Interviewer: The target is NADH-quinone oxidoreductase subunit C from Bacillaceae.

Target sequence: MSEHLLNLVKETIQNQHGEEAVEEADMNFEKPFITIWSEHWTHSLAETLRDGDEFRFDFLSCLTGVDYEEHMEVVYNFYSFPHDQYLYLKVKTPRTSPSVISVQPLWKTANWHEREAYDLLGINFSGHPNLKRILLQDEWEGHPLRKDYVTDKKAMGLE

Starting minibinder: MDRERIYEKAKKELEKRGYKMRLTLETFKEMMEEANEMFEAISKYPGYEEAIVMFFVNLLSKR

A model of the two together, with the target as the first chain:
């Protein structure tokens, strides 16, 4: 079942965006993982994953931003209650001006995860209806989980 | 769906993991209402309550 799902998602992405669109497709602890670049993460693909009869990913259980120094990723943990199946989608974005589409219109719960990733890493989610920092009244400068984040030590003369 | 029970379960799990529950019950209920259609759609499946609890635990334990 899970390897069938992996192949089906891979083929779906490749049919929409070309064979080279899939950077990685593999199984991790019996759960499919697929990696693509942000230019291939489109609303059409997202709609296919949510609404396609063979996919039906009706629940986004987690959305996580990750900073790998050379690029950033947004990792989506999708679950389908109708099919009892999982998909991990990793979307790579350049570290400079990192941006992916917002999936909030399709999975309303993405609202809060996307705001968190924006707040902590500075990843833009294009089309988000209200992309604001989610941390309590923090007027925090910068995005503290970026690997290039510093407490402004040079400005304070601590170096 | 018992939103207060879900809130308390999420709070307990966060505290077990060393995190403070940052949401008031009232803010939590507003968030549940904002995504109500999605949460209600899954409520007919076994395991839905734990899925919602873990959604909030995952959301609130990233600090």
């Amino acid at each position: 079942m899970s390897e069938h799902l992996l192949n089906l998602v891979k083929e779906t992405i490749q049919n929409q965006h070309g064979e080279e669109a899939v950077e990685e497709a593999d199984m991790n602890f019996e759960k499919p993982f697929i990696t693509i670049w942000s230019e291939h993460w489109t609303h059409s693909l997202a709609e296919t994953l949510r609404d396609g009869d063979e996919f039906r990913f009706d629940f986004l259980s987690c959305l996580t931003g990750v900073d790998y120094e050379e690029h950033m990723e947004v990792v989506y943990n999708f679950y389908s209650f109708p099919h009892d199946q999982y998909l991990y989608l990793k979307v790579k974005t350049p570290r400079t001006s990192p941006s992916v589409i917002s999936v909030q219109p399709l999975w309303k719960t993405a609202n809060w995860h996307e705001r968190e990733a924006y707040d902590l890493l500075g990843i833009n989610f294009s089309g988000h209806p209200n992309l604001k920092r989610i941390l309590l009244q923090d007027e925090w400068e910068g995005h503290p989980l970026r690997k290039d984040y510093v407490t402004d030590k040079k400005a304070m003369g601590l170096e | 769906m018992d939103r207060e029970r879900i809130y308390e379960k999420a709070k307990k799990e966060l505290e077990k993991r060393g995190y403070k529950m940052r949401l008031t019950l009232e803010t939590f209920k507003e968030m549940m209402e904002e995504a109500n259609e999605m949460f209600e759609a899954i409520s007919k499946y076994p395991g839905y309550e734990e899925a919602i609890v873990m959604f909030f635990v995952n959301l609130l334990s990233k600090r």

Every structure and binding effect discussed here is a computed prediction, not a measurement.

What does M31S+I42V+L59D do to the binder?

Designer: It ranks far lower than the start, which remains the baseline. Binder M31 and L59 lie against target W112, and binder I42 against target F59 and F81. With smaller or polar replacements, no reliable pose emerges, plausibly because these aromatic rings lose their nonpolar cover.

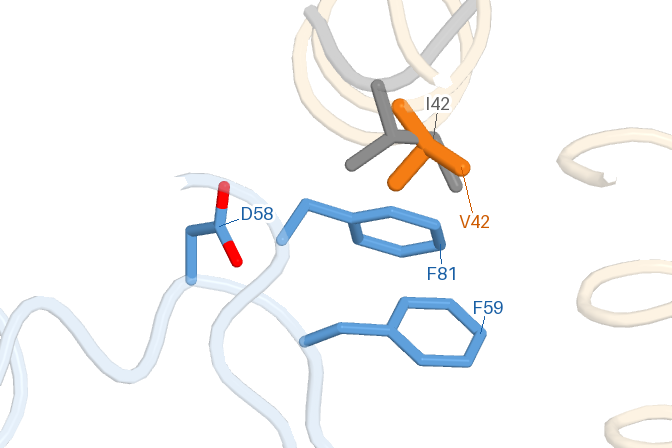
I42V on the earlier pose near target D58, F59 and F81, with the old side chain gray, the new orange and target residues blue. Only one of the repeated predictions is pictured each time, with dashes for its possible hydrogen bonds; the description keeps to bonds found in a majority of the models.

Interviewer: And Y48K+K62A?

Designer: That is a much poorer predicted binder. Y48 only grazes target F81, but K62 hydrogen-bonds to target T64, H113 and the L63 backbone, and forms a salt bridge with E116. Alanine can do none of this, making it the likelier culprit, though the design has no dependable pose to inspect.

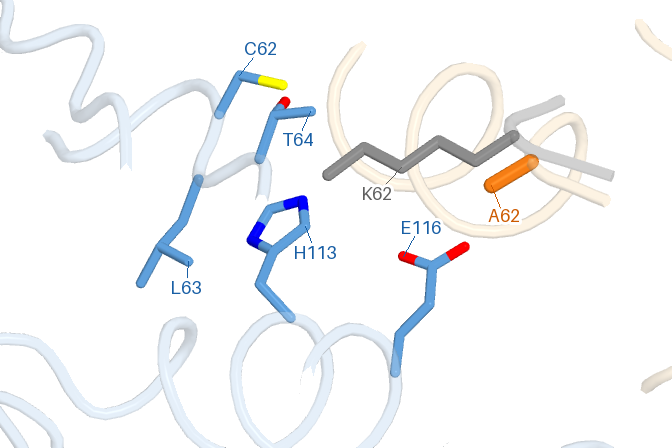
K62A beside target L63, T64, H113 and E116.

Interviewer: How about F55M+K62R?

Designer: It ranks higher and becomes the baseline. In the binder's third helix, M55 keeps phenylalanine's contacts with target S61, T109 and W112, trading H113 for F59. R62 still bonds to target T64 and the L63 backbone, but loses the H113 bond and the salt bridge. Binder E34 gains a hydrogen bond to target W112, and binder F56 settles against that ring. Flexible methionine may allow a closer fit, but the substitutions share the credit.

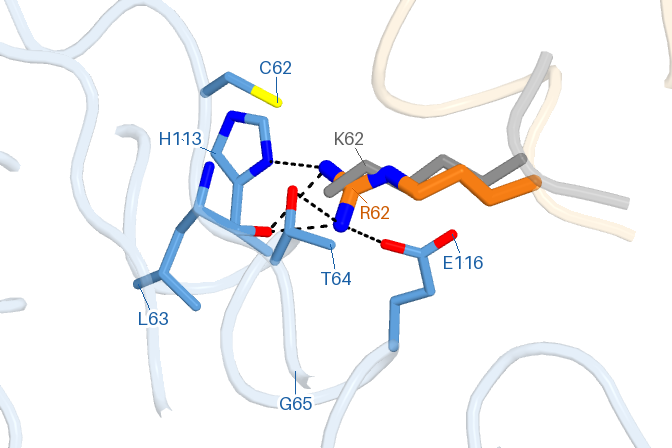
K62R with target L63, T64, H113 and E116.

Interviewer: What happens with I42L+Y45L+F56D?

Designer: The ranking falls a long way, and the binder's placement is uncertain. In the baseline, I42 and the loop residue Y45 cover target F81, with Y45 also on P82. The design reshapes that cover and swaps F56's ring for a charge beside target W112, and either could be costly.

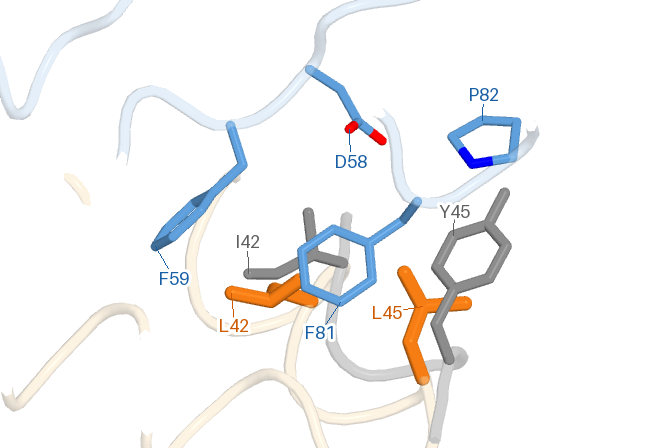
I42L and Y45L on the earlier pose, near target F59, F81 and P82.

Interviewer: And I42L+P46K+F56M+L59N?

Designer: This design ranks far lower. L42 and M56 keep their predecessors' target partners, and position 46 stays peripheral. N59 leaves target W112 and E116 to bond with the backbone of target S61 and L63. The pose shifts, and binder E34 and A35 lose W112 too. I infer that the new polar contacts don't repay uncovering that tryptophan.

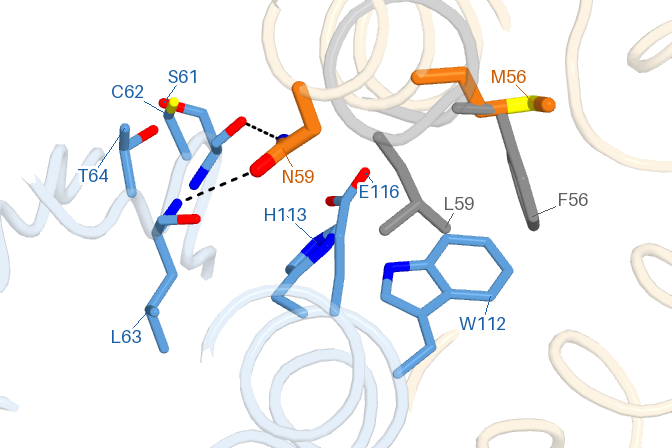
L59N and F56M near target S61, L63, W112 and H113.

Interviewer: Where does M38E+Y48W+M55N land?

Designer: It is a better predicted binder, so it is carried forward. M38 rested on target F59, W107 and T109; E38 keeps W107 and bonds to the K108 backbone. N55 gives up target F59 but hydrogen-bonds to W112, H113 and the backbone of L60 and S61. W48 only brushes target F81. Polar side chains seem acceptable here when they find partners, although no substitution is isolated.

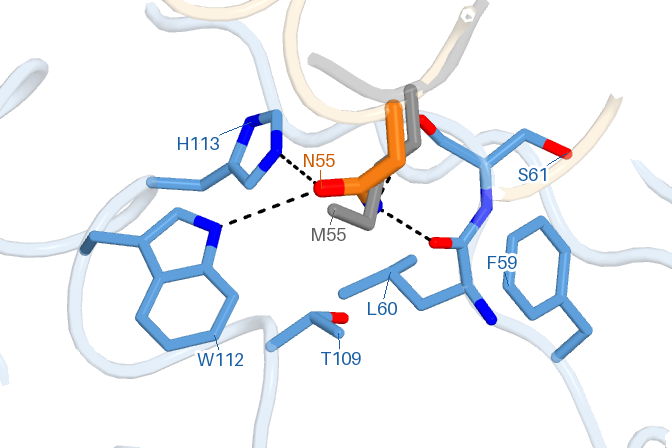
M55N among target L60, S61, T109, W112 and H113.

Interviewer: What about A35E+Y45F+R63T?

Designer: It ranks well below the baseline. F45 keeps tyrosine's contacts with target F81 and P82, and T63 drops only glancing ones. E35, larger than alanine, presses on target K108 and T109. The pose moves, and binder N55 and F56 lose their hydrogen bond and packing, respectively, with target W112. Crowding at 35 is one possible cause.

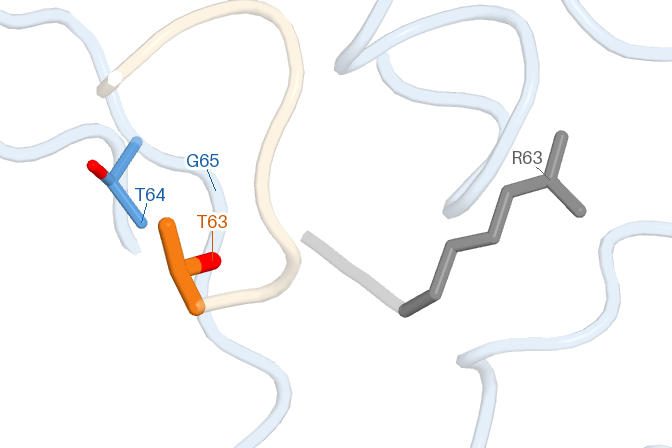
R63T near target T64 and G65, with the old binder laid onto the new pose.

Interviewer: And M31I+E38L+L59Q+R63H?

Designer: A far poorer predicted binder, without a trustworthy pose. Leucine cannot make E38's side-chain bond to the target K108 backbone, and glutamine puts a polar group where binder L59 met target W112, H113 and E116. Positions 31 and 63 change too, so the blame can't be apportioned.

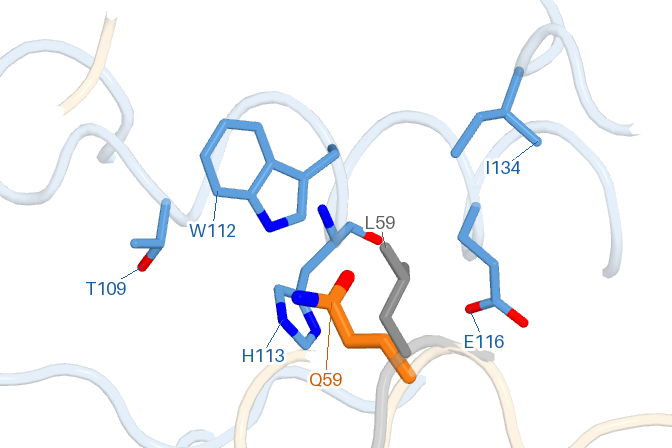
L59Q on the earlier pose, near target W112, H113 and E116.

Interviewer: How does Y19K+E38Q+N55M+R62K fare?

Designer: It ranks higher and takes over as the baseline. Q38 bonds to the backbone of target L106 as well as K108, perhaps because an amide can both donate and accept hydrogen bonds. M55 exchanges asparagine's polar network for packing on target F59, S61, T109 and W112, and binder E34 regains its W112 bond. K62 keeps the bond to the target L63 backbone and lies against E116, while dropping those to T64 and H113. Position 19 stays off the target. More hydrogen bonds at 55 and 62 evidently don't guarantee a higher rank.

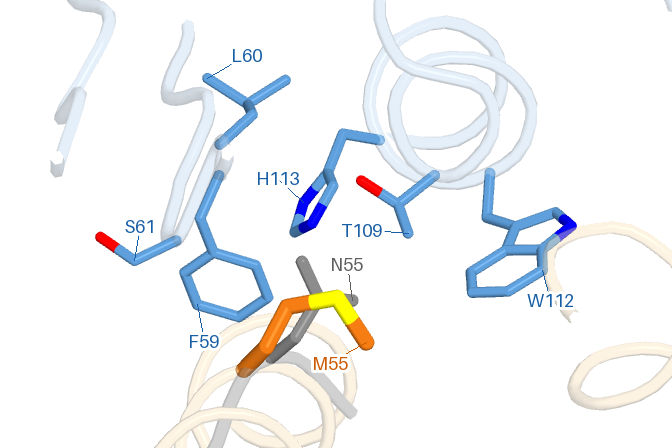
N55M with target F59, S61, T109 and W112.

Interviewer: What comes of F39Y+R63I?

Designer: It ranks lower. In this baseline, the binder's terminal R63 forms salt bridges with target E116 and D119, whereas I63 merely touches L120 and L136. Y39 keeps target T109 but loses W112, and binder E34 and A35 stop packing on that ring. Lost charge pairing and looser packing could both matter.

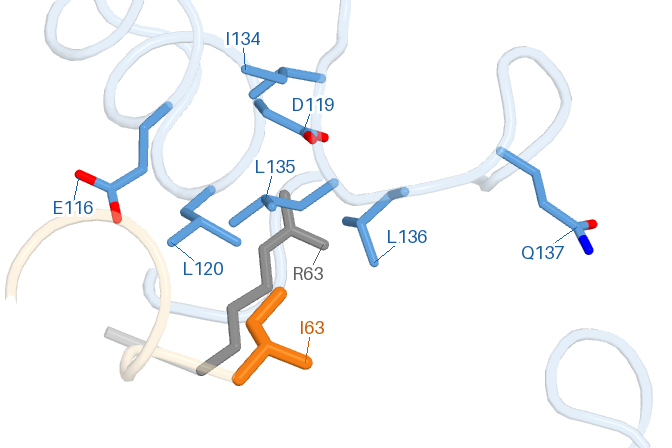
R63I near target E116, D119, L120 and L136.

Interviewer: And L23E+A35P+Q38Y+L60F?

Designer: The design drops far below the baseline, and no pose is convincing. Proline probably disturbs the binder's second helix where A35 meets target W112, and tyrosine removes the amide that bonds to the target backbone. Binder L23 and L60, both on target L136, also become charged and bulkier, respectively.

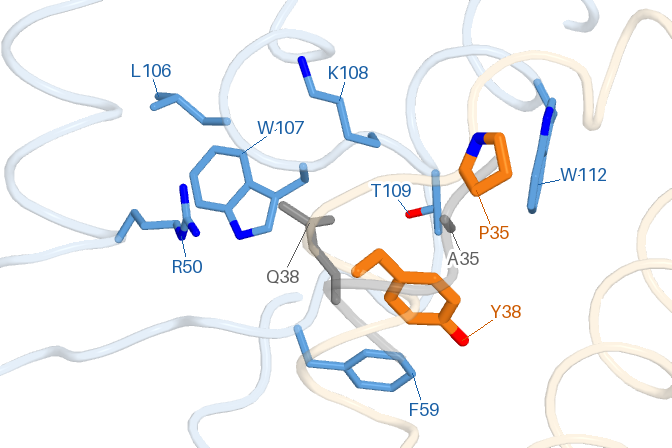
Q38Y and A35P near target L106, K108, T109 and W112.

Interviewer: What about R22F+A51G+L60F?

Designer: It is a poorer predicted binder. R22 lay on target L136 and W140, and binder L60 on L136, but neither phenylalanine holds a steady contact. G51 lacks the methyl group that met target F59. Larger nonpolar groups seem of little use if they miss the surface.

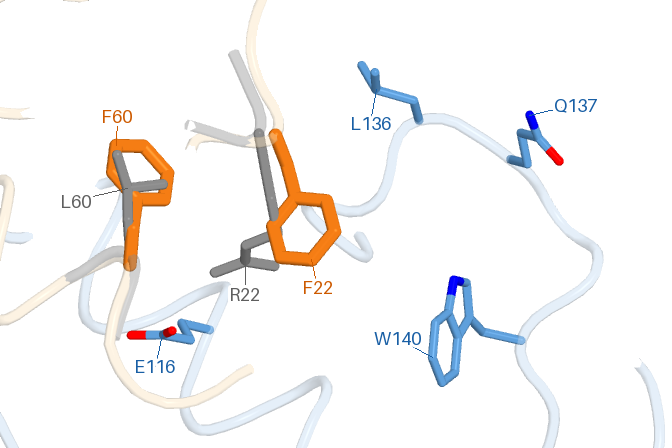
R22F and L60F near target L136 and W140.

Interviewer: And K20W+M31V+Y45M?

Designer: It ranks much lower, with its position on the target unresolved. K20 had no lasting contact. Valine has less reach than M31 toward target W112, and methionine removes Y45's ring from target F81 and P82, so two separate patches may suffer.

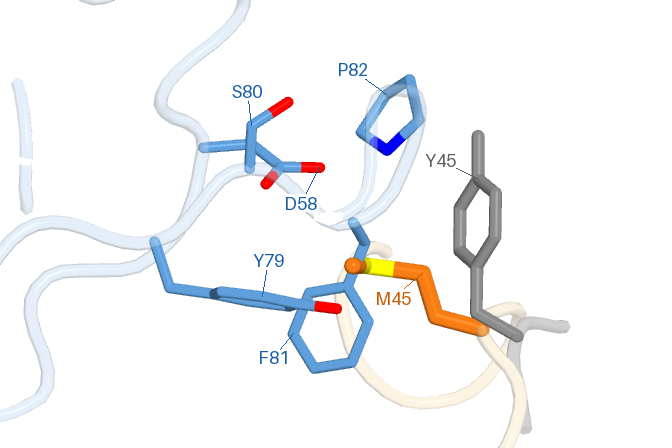
Y45M on the earlier pose, near target F81 and P82.

Interviewer: How about Q38V+M55T+F56I+L59I?

Designer: That makes a far poorer predicted binder. I59 keeps leucine's contacts, but V38 swaps backbone bonds for packing. T55 bonds to the target S61 backbone while giving up methionine's packing, and I56 scarcely reaches target W112. Binder E34 lets go of that residue too. These branched side chains may be too short, and they generally suit helices less well.

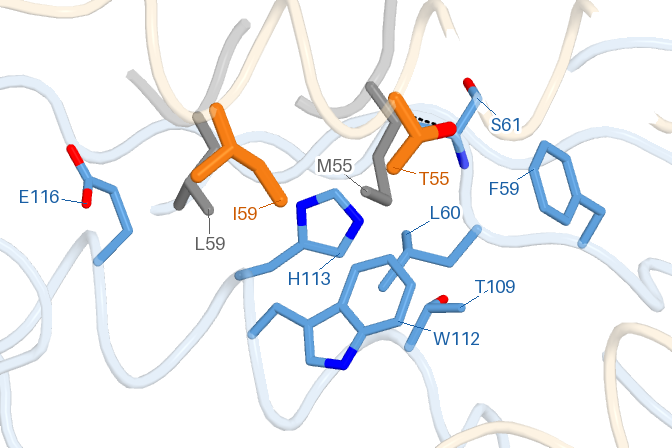
M55T and L59I near target F59, S61, W112 and H113.

Interviewer: What does R22P+Q38E+F39L+W48A give?

Designer: It ranks about level, and the baseline stays. P22 loses target L136 and W140, L39 only skims T109, and binder E34 and M55 stop packing on W112. However, E38 bonds to target T109 and the K108 backbone, A48 still meets F81, and binder I52 gains target F59. Gains may offset losses, and a large ring at 48 looks dispensable.

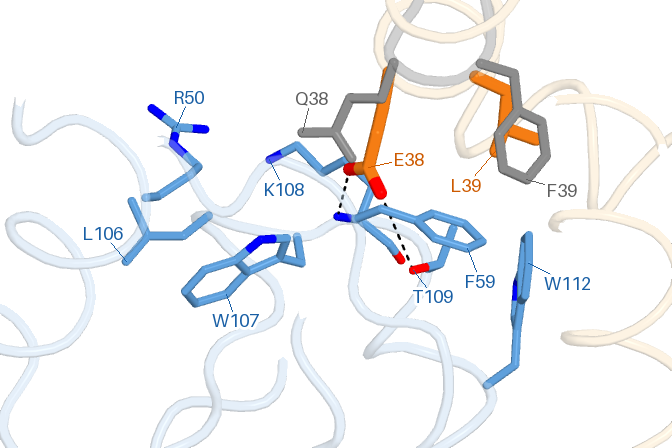
Q38E and F39L near target W107, K108, T109 and W112.

Interviewer: And M21Y+E34V?

Designer: It ranks lower. Position 21 is off the target either way, which points toward E34V. Glutamate hydrogen-bonds to target N111 and W112, while valine only rests against K108 and N111. Binder M31 gains a backbone bond to W112, apparently without making up the loss.

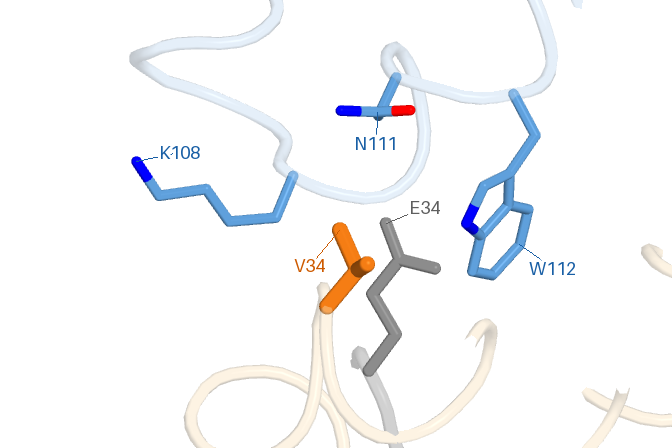
E34V beside target K108, N111 and W112.

Interviewer: What about L23T+I52Y+F56P+K62Q?

Designer: Its rank is far lower, and it finds no credible pose. Proline removes F56's contact with target W112 and probably distorts the third helix. Glutamine removes K62's positive charge near target E116. The changes at 23, near target L136, and 52, near target F59, may contribute.

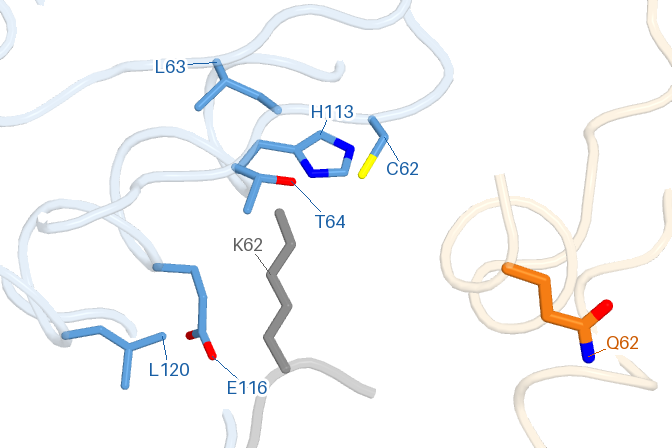
K62Q on the earlier pose, near target L63, T64 and E116.

Interviewer: And M31I+R63A?

Designer: This is a poorer predicted binder. I31 still touches target W112, but binder A35, M55 and F56 no longer do. A63 meets target L135 and forfeits the salt bridges to E116 and D119. That echoes R63I, although both designs also loosen the packing around W112.

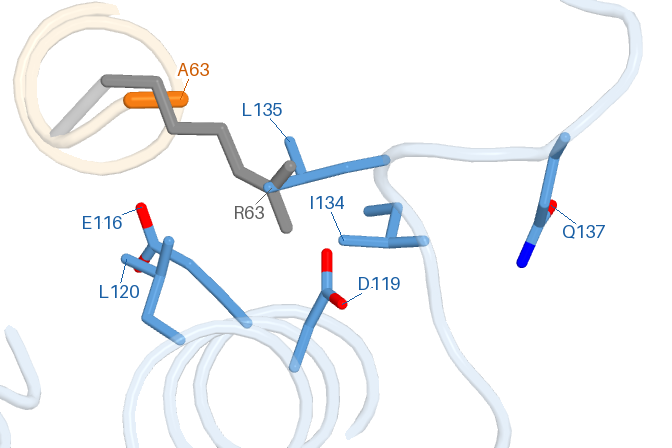
R63A near target E116, D119, L120 and L135.

Interviewer: Which design is best overall?

Designer: The baseline reached with Y19K+E38Q+N55M+R62K. It differs from the start by Y19K+M38Q+Y48W+F55M, ranks far higher and has a confidently predicted interface.

Final sequence: MDRERIYEKAKKELEKRGKKMRLTLETFKEMMEEANEQFEAISKYPGWEEAIVMMFVNLLSKR

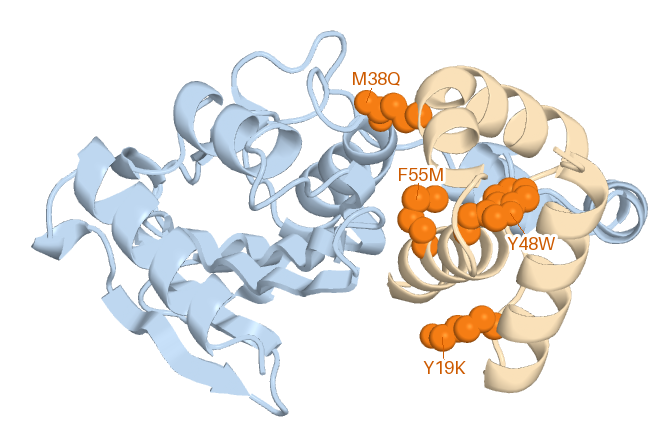
The final complex, with the target pale blue, the binder pale orange and side chains that differ from the start as orange spheres.

Interviewer: What does this target want from a binder?

Designer: The predictions favor nonpolar cover around target W112, from binder M31, a small A35, F39, M55, F56 and L59, with E34 hydrogen-bonding to target N111 and W112. Binder I42, Y45 and A51 cover a second patch, on target F59, F81 and P82.

They also favor glutamine or glutamate at binder 38, facing the target K108 backbone, and methionine or a well-paired asparagine at 55. Lysine or arginine at 62 and arginine at 63 suit the acidic region of target E116 and D119. Binder 48 looks more tolerant.

They disfavor prolines within the contacting helices, polar replacements for binder L59, aspartate at 56 and loss of the terminal positive charges. Since substitutions always come in groups, these are inferred preferences, and the most recurrent is to keep target W112 well covered.